The site posed a mixed chemical problem: tyrosines and aliphatic side chains lay among loops rich in charged groups and exposed backbone, so a binder had to cover nonpolar surface while satisfying its polar neighbours. The target was a DUF1801 domain-containing protein from Bacteroidota, possibly a single domain of it, and the binder was a nanobody. Nothing was measured in a laboratory; every structure and outcome was computed.

Target sequence: MRNDTLFSTVEAYWAAQPSQTLPRLLELRAFILEVAPQAEERINYNIPAYALVPGGKRDQQILIAGYARHVGFYPSPAVISHFAQELAGYEQGKGSVQFSIQDALPRDLILRMVRYRMERLEKEGK

Starting nanobody: QVQLVESGGGLVQAGGSLRLSCAASRRTDNILFMAWFRQAPGKEREFVAKIYPAGGGTTYGDSVKGRFTISRDKGKNTVYLQMDSLKPEDTAVYYCAADSLDYKDSSGEDIKYWGQGTQVTVSS

Modelled complex:
Amino acid sequence: MRNDTLFSTVEAYWAAQPSQTLPRLLELRAFILEVAPQAEERINYNIPAYALVPGGKRDQQILIAGYARHVGFYPSPAVISHFAQELAGYEQGKGSVQFSIQDALPRDLILRMVRYRMERLEKEGK
Amino acid sequence: QVQLVESGGGLVQAGGSLRLSCAASRRTDNILFMAWFRQAPGKEREFVAKIYPAGGGTTYGDSVKGRFTISRDKGKNTVYLQMDSLKPEDTAVYYCAADSLDYKDSSGEDIKYWGQGTQVTVSS
């Protein structure tokens, strides 16, 4: 499969998402911004990234991505590890978790994960 | 851990084509990009091509743009580099590389995983 589209804005990214996925992806975005309303929204790795501190790079960002049947949430390895038991029923990687578009997003869990990431960044001095 | 294994290298005449493959040991939707680099003897490692599995999109080094194509199989852990119109200056060891959010401290290009390389030799 070939996909050579590079997105310069999140608006272009939204427009390219599958119509069945976009609502869940925007809901996930809304949860991130609910906890971190001053997060800087940008494109990194050709997907939406939310810098949790001004000018934050990859290690200070949360990323999200849309797929055909799920959304990806990339809150960091430390967050995934901390919430491992509550995430046991989800497909996950070391630094990521997948949420099916056929299920409601676990709002309270996501809010706590974003909050935890912010607390860790404050503790680490960044 | 992701392990990357390259294949498809060999000898080819100038003007010819080769297709390299890079198999990842685990599914790649946790990986933010996969890339090809190359290194000729006595030279620094050079960026060739990159693909973003999660977001899509590709980029190429100036020396290979228009001649090389990076792609991946959807649903598989394999990335390909199609190399057309090969020149003697394309002779190098080609490395597959990847990065993921599994590791925090990257300097520069955020590359965490490298393959062992595959030799491409283009005769004039």

Residues were numbered sequentially along each chain rather than by an antibody scheme, and all mutations were in the binder.

## Trial 1: positions 54 and 55

With the starting design as the baseline, A54I with G55D sharply lowered predicted affinity and was discarded. In CDR2, Ala54 had packed against target Ile47, and the Gly55 backbone had hydrogen-bonded to target Asn46. The variant had no reliable pose, so neither mutation could be singled out.

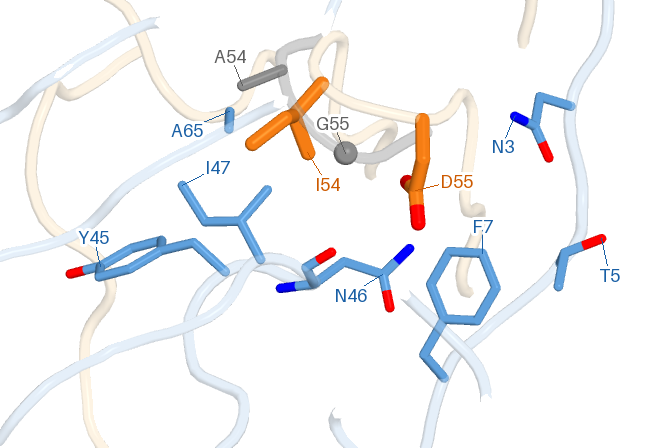
A54I and G55D laid onto the earlier pose near target Asn46 and Ile47, with old side chains gray, new ones orange and target residues blue. The close-ups each come from a single predicted structure, whose polar contacts are dashed; only those that persist from model to model count as bonds in the text.

## Trial 2: positions 100 and 102

S100A with D102N probably impaired binding, according to the prediction, and was dropped. In CDR3, the Ser100 backbone had bonded to target Arg58, and Asp102 had rested against target Lys94. Removing an acid beside a lysine may have contributed, but the new pose was too uncertain to tell.

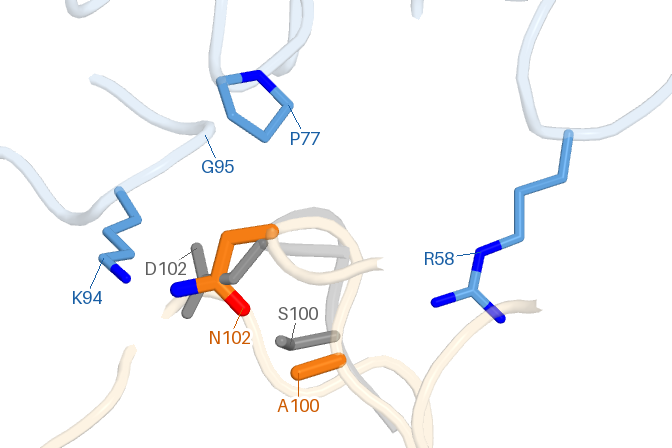
S100A and D102N with target Arg58 and Lys94.

## Trial 3: positions 52 and 102

With Y52T and D102Y, the binder was expected to bind far less tightly, and neither was kept. Tyr52 had packed against target Leu6, Tyr45 and Asn46, a span that threonine seemed too short to cover, while Lys94 again lost its neighbouring acid. No dependable pose emerged to test either explanation.

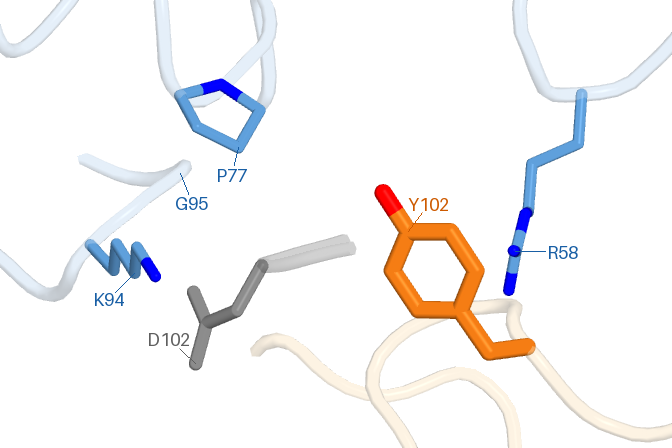
D102Y laid onto the earlier pose near target Pro77 and Lys94.

## Trial 4: position 57

Against the starting design, G57T greatly lowered predicted affinity and was rejected. Gly57 had formed a backbone-to-backbone hydrogen bond with target Asn3. The variant could not be placed confidently, but such a close approach plausibly depended on glycine's small size or flexibility.

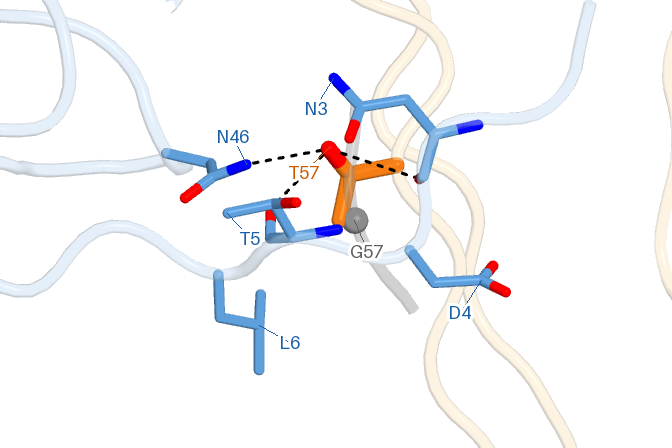
G57T with target Asn3, Asp4 and Leu6.

## Trial 5: position 30

N30D probably improved binding, by the prediction, and gave the best design so far. In CDR1, Asn30 had packed on target Gly93 and hydrogen-bonded to Ser96. Aspartate kept both contacts and added bonds to the backbone of target Lys94 and Gly95, suggesting that a carboxylate suited this loop's amide NH groups. Binder Asp99 also gained a bond to target Tyr45.

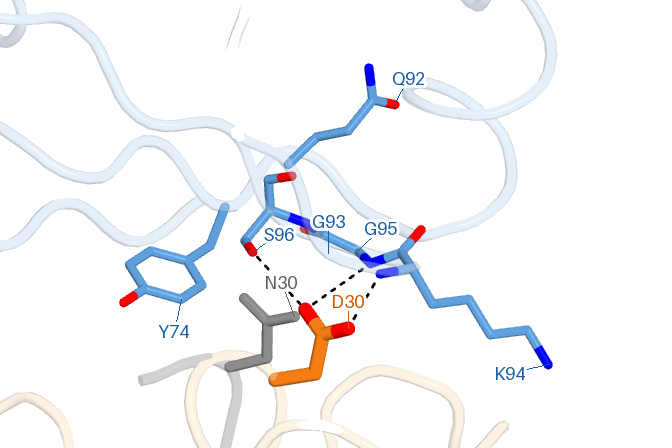
N30D with the target loop from Gly93 to Ser96.

## Trial 6: positions 33 and 54

With F33E and A54I, the binder was expected to bind more tightly, and both were carried forward. Glu33 packed on target Tyr45, as phenylalanine had. Ile54 retained alanine's contact with target Ile47 and also reached Tyr74, plausibly filling a hydrophobic patch better. Its presence here suggested that Asp55 had been the liability in trial 1, although the backgrounds differed.

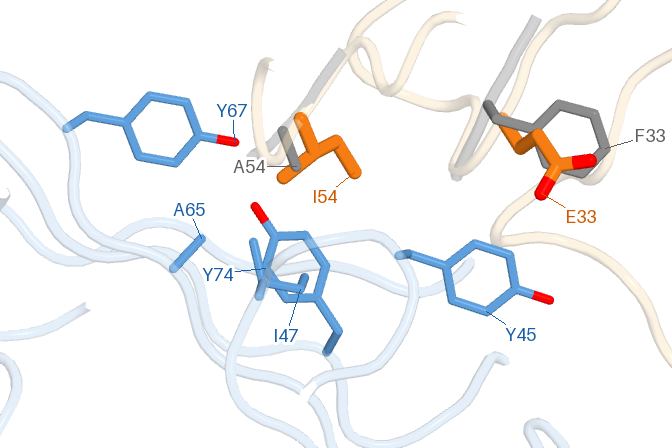
F33E and A54I with target Tyr45, Ile47 and Tyr74.

## Trial 7: positions 57 and 107

Relative to the best design so far, G57K with S107L lowered predicted affinity and was set aside. Lys57 packed on target Asp4 and Leu6, but the backbone bond to Asn3 disappeared, as did that between binder Gly56 and target Asn46. Neither residue at 107 made a steady contact, so disturbance of CDR2 seemed the likelier cause.

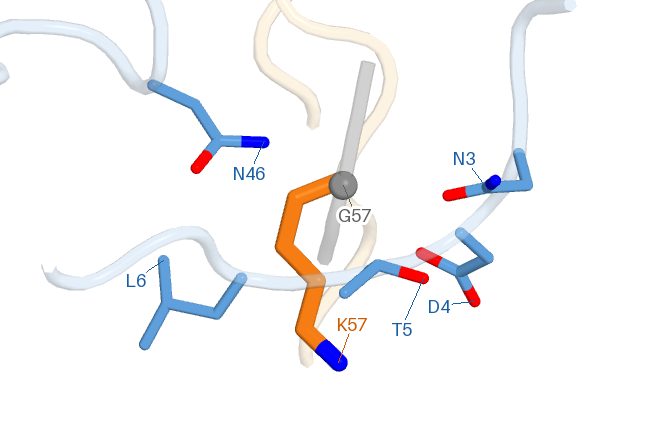
G57K with target Asn3, Asp4, Leu6 and Asn46.

## Trial 8: positions 30 and 33

The reversions D30N and E33F probably impaired binding severely, as modelled, and were not adopted. Asp30 had only grazed target Gly93 and Ser96 in the current model, whereas Asn30 bonded to Ser96, and either residue at 33 packed on Tyr45. These contacts did not explain the loss, though binder Asp99 also left Tyr45. Ile54 alone evidently could not sustain the earlier gains.

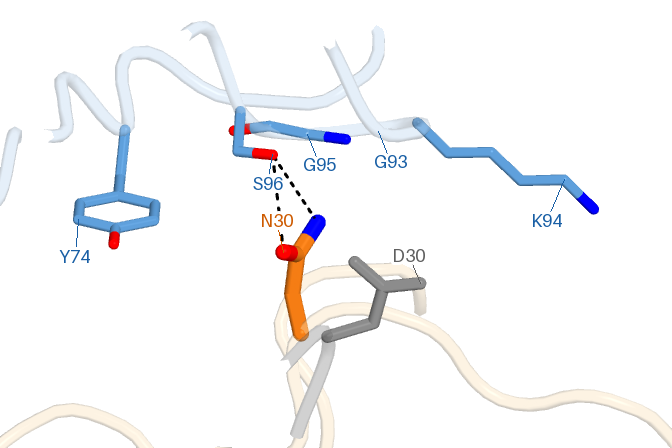
D30N with target Gly93, Lys94, Gly95 and Ser96.

## Trial 9: positions 103 and 112

With Y103G and K112D, the binder was expected to bind more tightly, and the pair was retained. Tyr103 had packed on target Arg58, which glycine scarcely reached. Lys112 had lacked a steady partner, whereas Asp112 formed a salt bridge with that arginine. Charge pairing may have outweighed the lost packing, though the mutations were not separated.

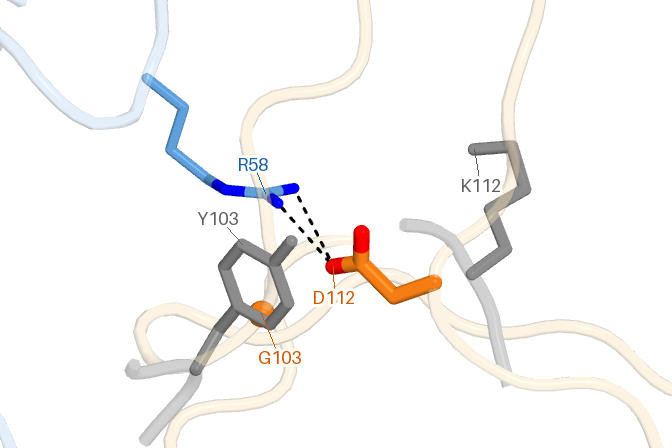
Y103G and K112D with target Arg58.

## Trial 10: positions 52 and 112

Compared with the best design so far, Y52Q with D112E steeply lowered predicted affinity and was discarded. Of tyrosine's partners, target Leu6, Tyr45 and Asn46, Gln52 kept only Tyr45. Glu112 lost the salt bridge to target Arg58 despite its unchanged charge, suggesting that side-chain length mattered. Either loss could have been responsible.

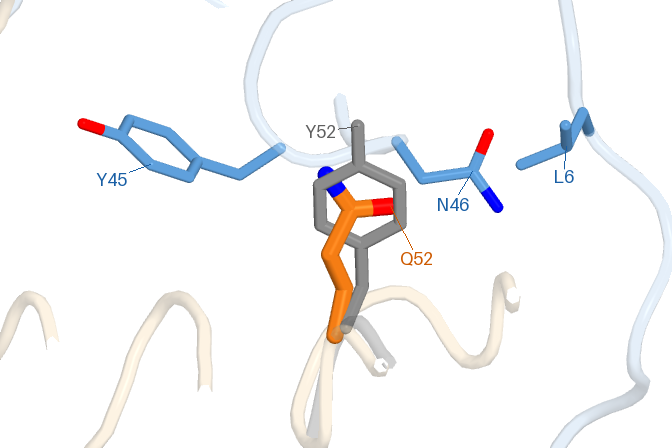
Y52Q with target Leu6, Tyr45 and Asn46.

## Trial 11: positions 53 and 55

P53W with G55R probably improved binding, the prediction indicated, and both entered the best design so far. Neither residue at 53 touched the target steadily. Arg55 exchanged glycine's backbone bond to target Asn46 for a hydrogen bond to Asn3 and packing on Phe7 and Tyr13, rings that could suit its long chain and flat cationic tip. Binder Ile54 also reached target Tyr67, so Trp53 may have helped by reshaping the loop.

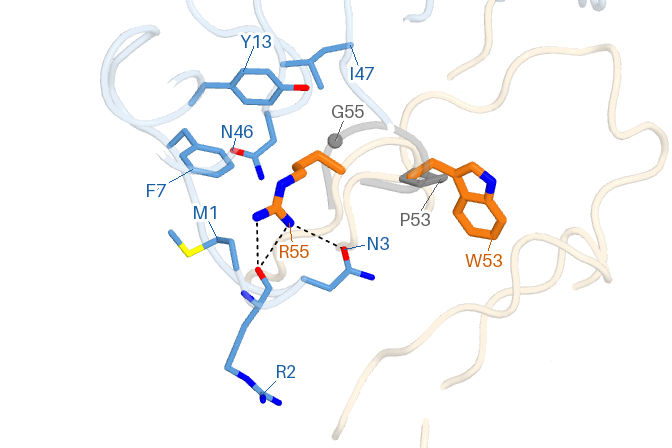
P53W and G55R with target Asn3, Phe7 and Tyr13.

## Trial 12: positions 54 and 55

With I54L and R55L, the binder was expected to bind much less tightly, and both were rejected. Leu54 kept target Tyr74 but lost Ile47 and Tyr67. Leu55 took up those residues and kept Tyr13, yet surrendered Phe7 and the bond to Asn3. Hydrophobicity alone apparently could not replace the original shapes and polar contact.

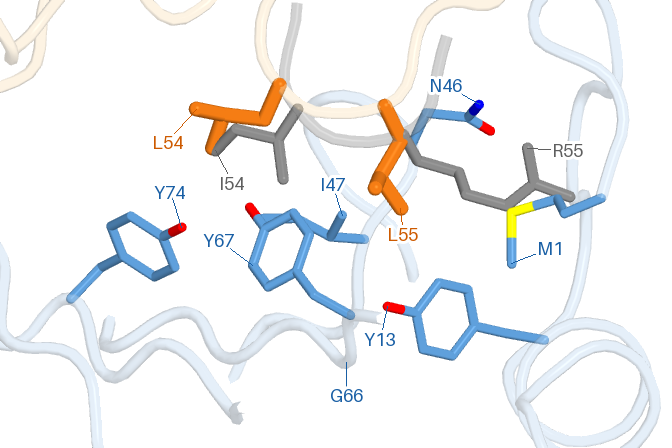
I54L and R55L with target Tyr13, Ile47, Tyr67 and Tyr74.

## Trial 13: position 100

With the best design so far as the baseline, S100R greatly lowered predicted affinity and was dropped. Ser100 had only brushed target Arg58. Arg100 bonded to it through the backbone but brought positive charge near target Lys94, while binder Ser106 and Ser107 lost bonds to Arg58. Repulsion and a displaced CDR3 were plausible causes.

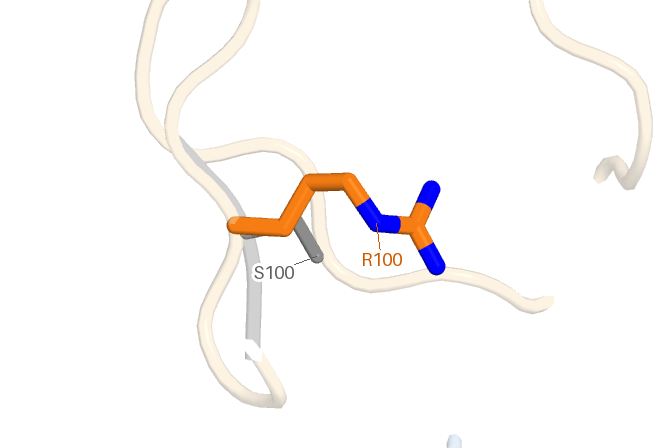
S100R, with no target residue close enough to be drawn.

## Trial 14: position 57

G57Q probably impaired binding severely, by computation, and was not kept. Glutamine packed along target Asp4 to Leu6 and hydrogen-bonded to the Thr5 backbone and Asn46. As with lysine, however, the backbone bond to Asn3 and the bond from binder Gly56 to Asn46 vanished. The new contacts apparently could not compensate for disrupting the glycine-rich turn.

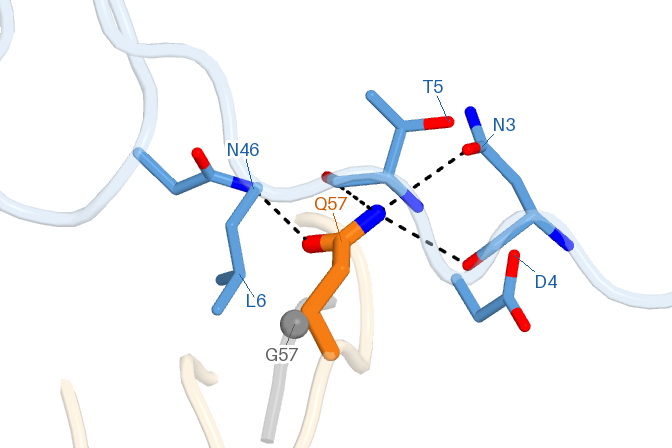
G57Q with target Asn3, Thr5 and Asn46.

## Trial 15: positions 28 and 108

With T28I and G108L, the binder was expected to bind less tightly, so neither was retained. Ile28 lost threonine's backbone bond to target Lys94, and binder Asp29 lost its salt bridge to the same lysine. Gly108 had skimmed target Tyr45 and Arg58, whereas Leu108 packed on Asp59, seemingly a poor return for the lost polar contacts.

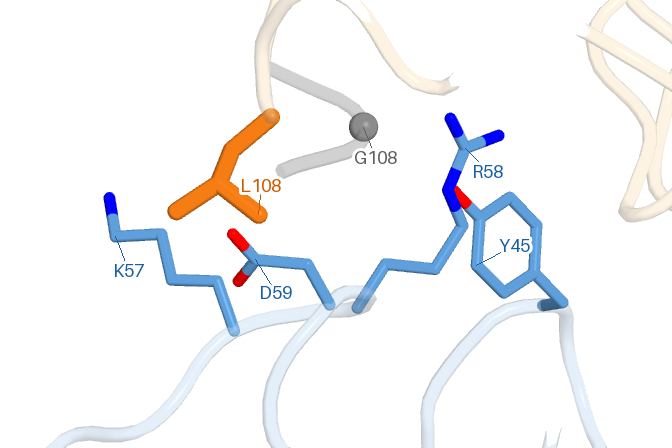
G108L with target Tyr45, Arg58 and Asp59.

## Trial 16: positions 106 and 107

Against the best design so far, S106G with S107L lowered predicted affinity and was discarded. Ser106 had bonded to target Arg58 through side chain and backbone, and to the Asp59 backbone. Ser107 had packed on target Lys57 and bonded to the Arg58 backbone. The replacements made only glancing contact, and the salt bridge from binder Asp99 to Arg58 broke, suggesting that the serines helped hold this network together.

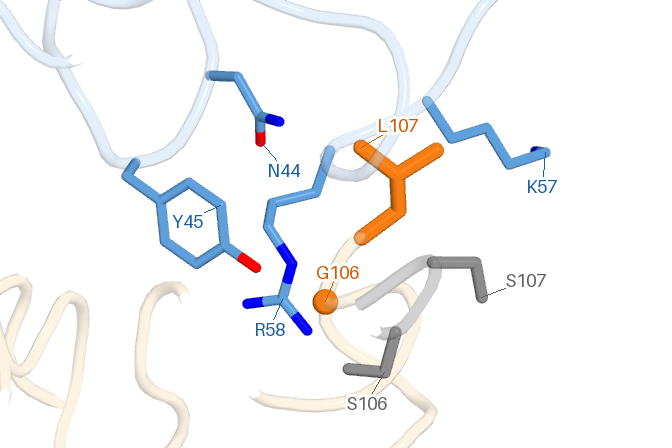
S106G and S107L with target Lys57 and Arg58, the old binder laid onto the new pose.

## Final design and preferences of the site

The best design overall came from trial 11 and carried N30D, F33E, P53W, A54I, G55R, Y103G and K112D. Its interface was modelled with confidence, and it was predicted to bind far better than the starting nanobody.

Final sequence: QVQLVESGGGLVQAGGSLRLSCAASRRTDDILEMAWFRQAPGKEREFVAKIYWIRGGTTYGDSVKGRFTISRDKGKNTVYLQMDSLKPEDTAVYYCAADSLDGKDSSGEDIDYWGQGTQVTVSS

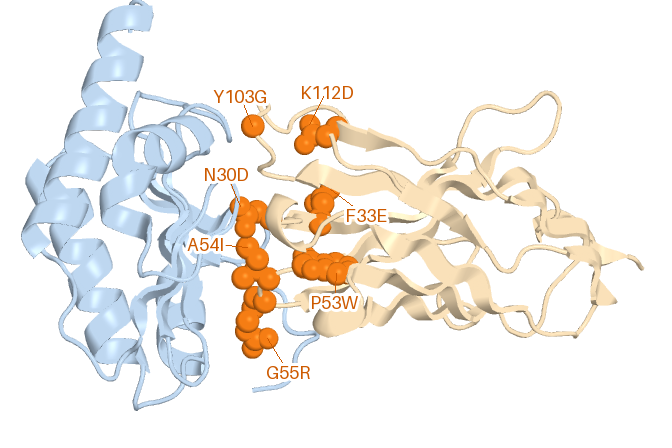
The whole final complex, with the target pale blue, the binder pale orange and side chains differing from the start as orange spheres.

The predictions favoured acids and small polar residues facing the target's basic loops. In CDR1, binder Asp30 bonded along target Lys94 to Ser96, with Thr28 and Asp29 also engaging Lys94. In CDR3, Asp99 and Asp112 paired with target Arg58, supported by Ser106 and Ser107.

On the nonpolar surface, they favoured an aromatic Tyr52 against target Leu6 and Tyr45, a branched Ile54 against Ile47, Tyr67 and Tyr74, and a long, cationic Arg55 reaching Asn3, Phe7 and Tyr13. Binder Leu32 and Glu33 also covered Tyr45. Several of these preferences rested on paired mutations and remained inferences.

The clearest changes to avoid were a side chain at binder position 57 and arginine at 100. The predictions also disfavoured variants that shrank Tyr52, lengthened Asp112 or traded hydrogen-bonding loop residues for hydrophobic bulk.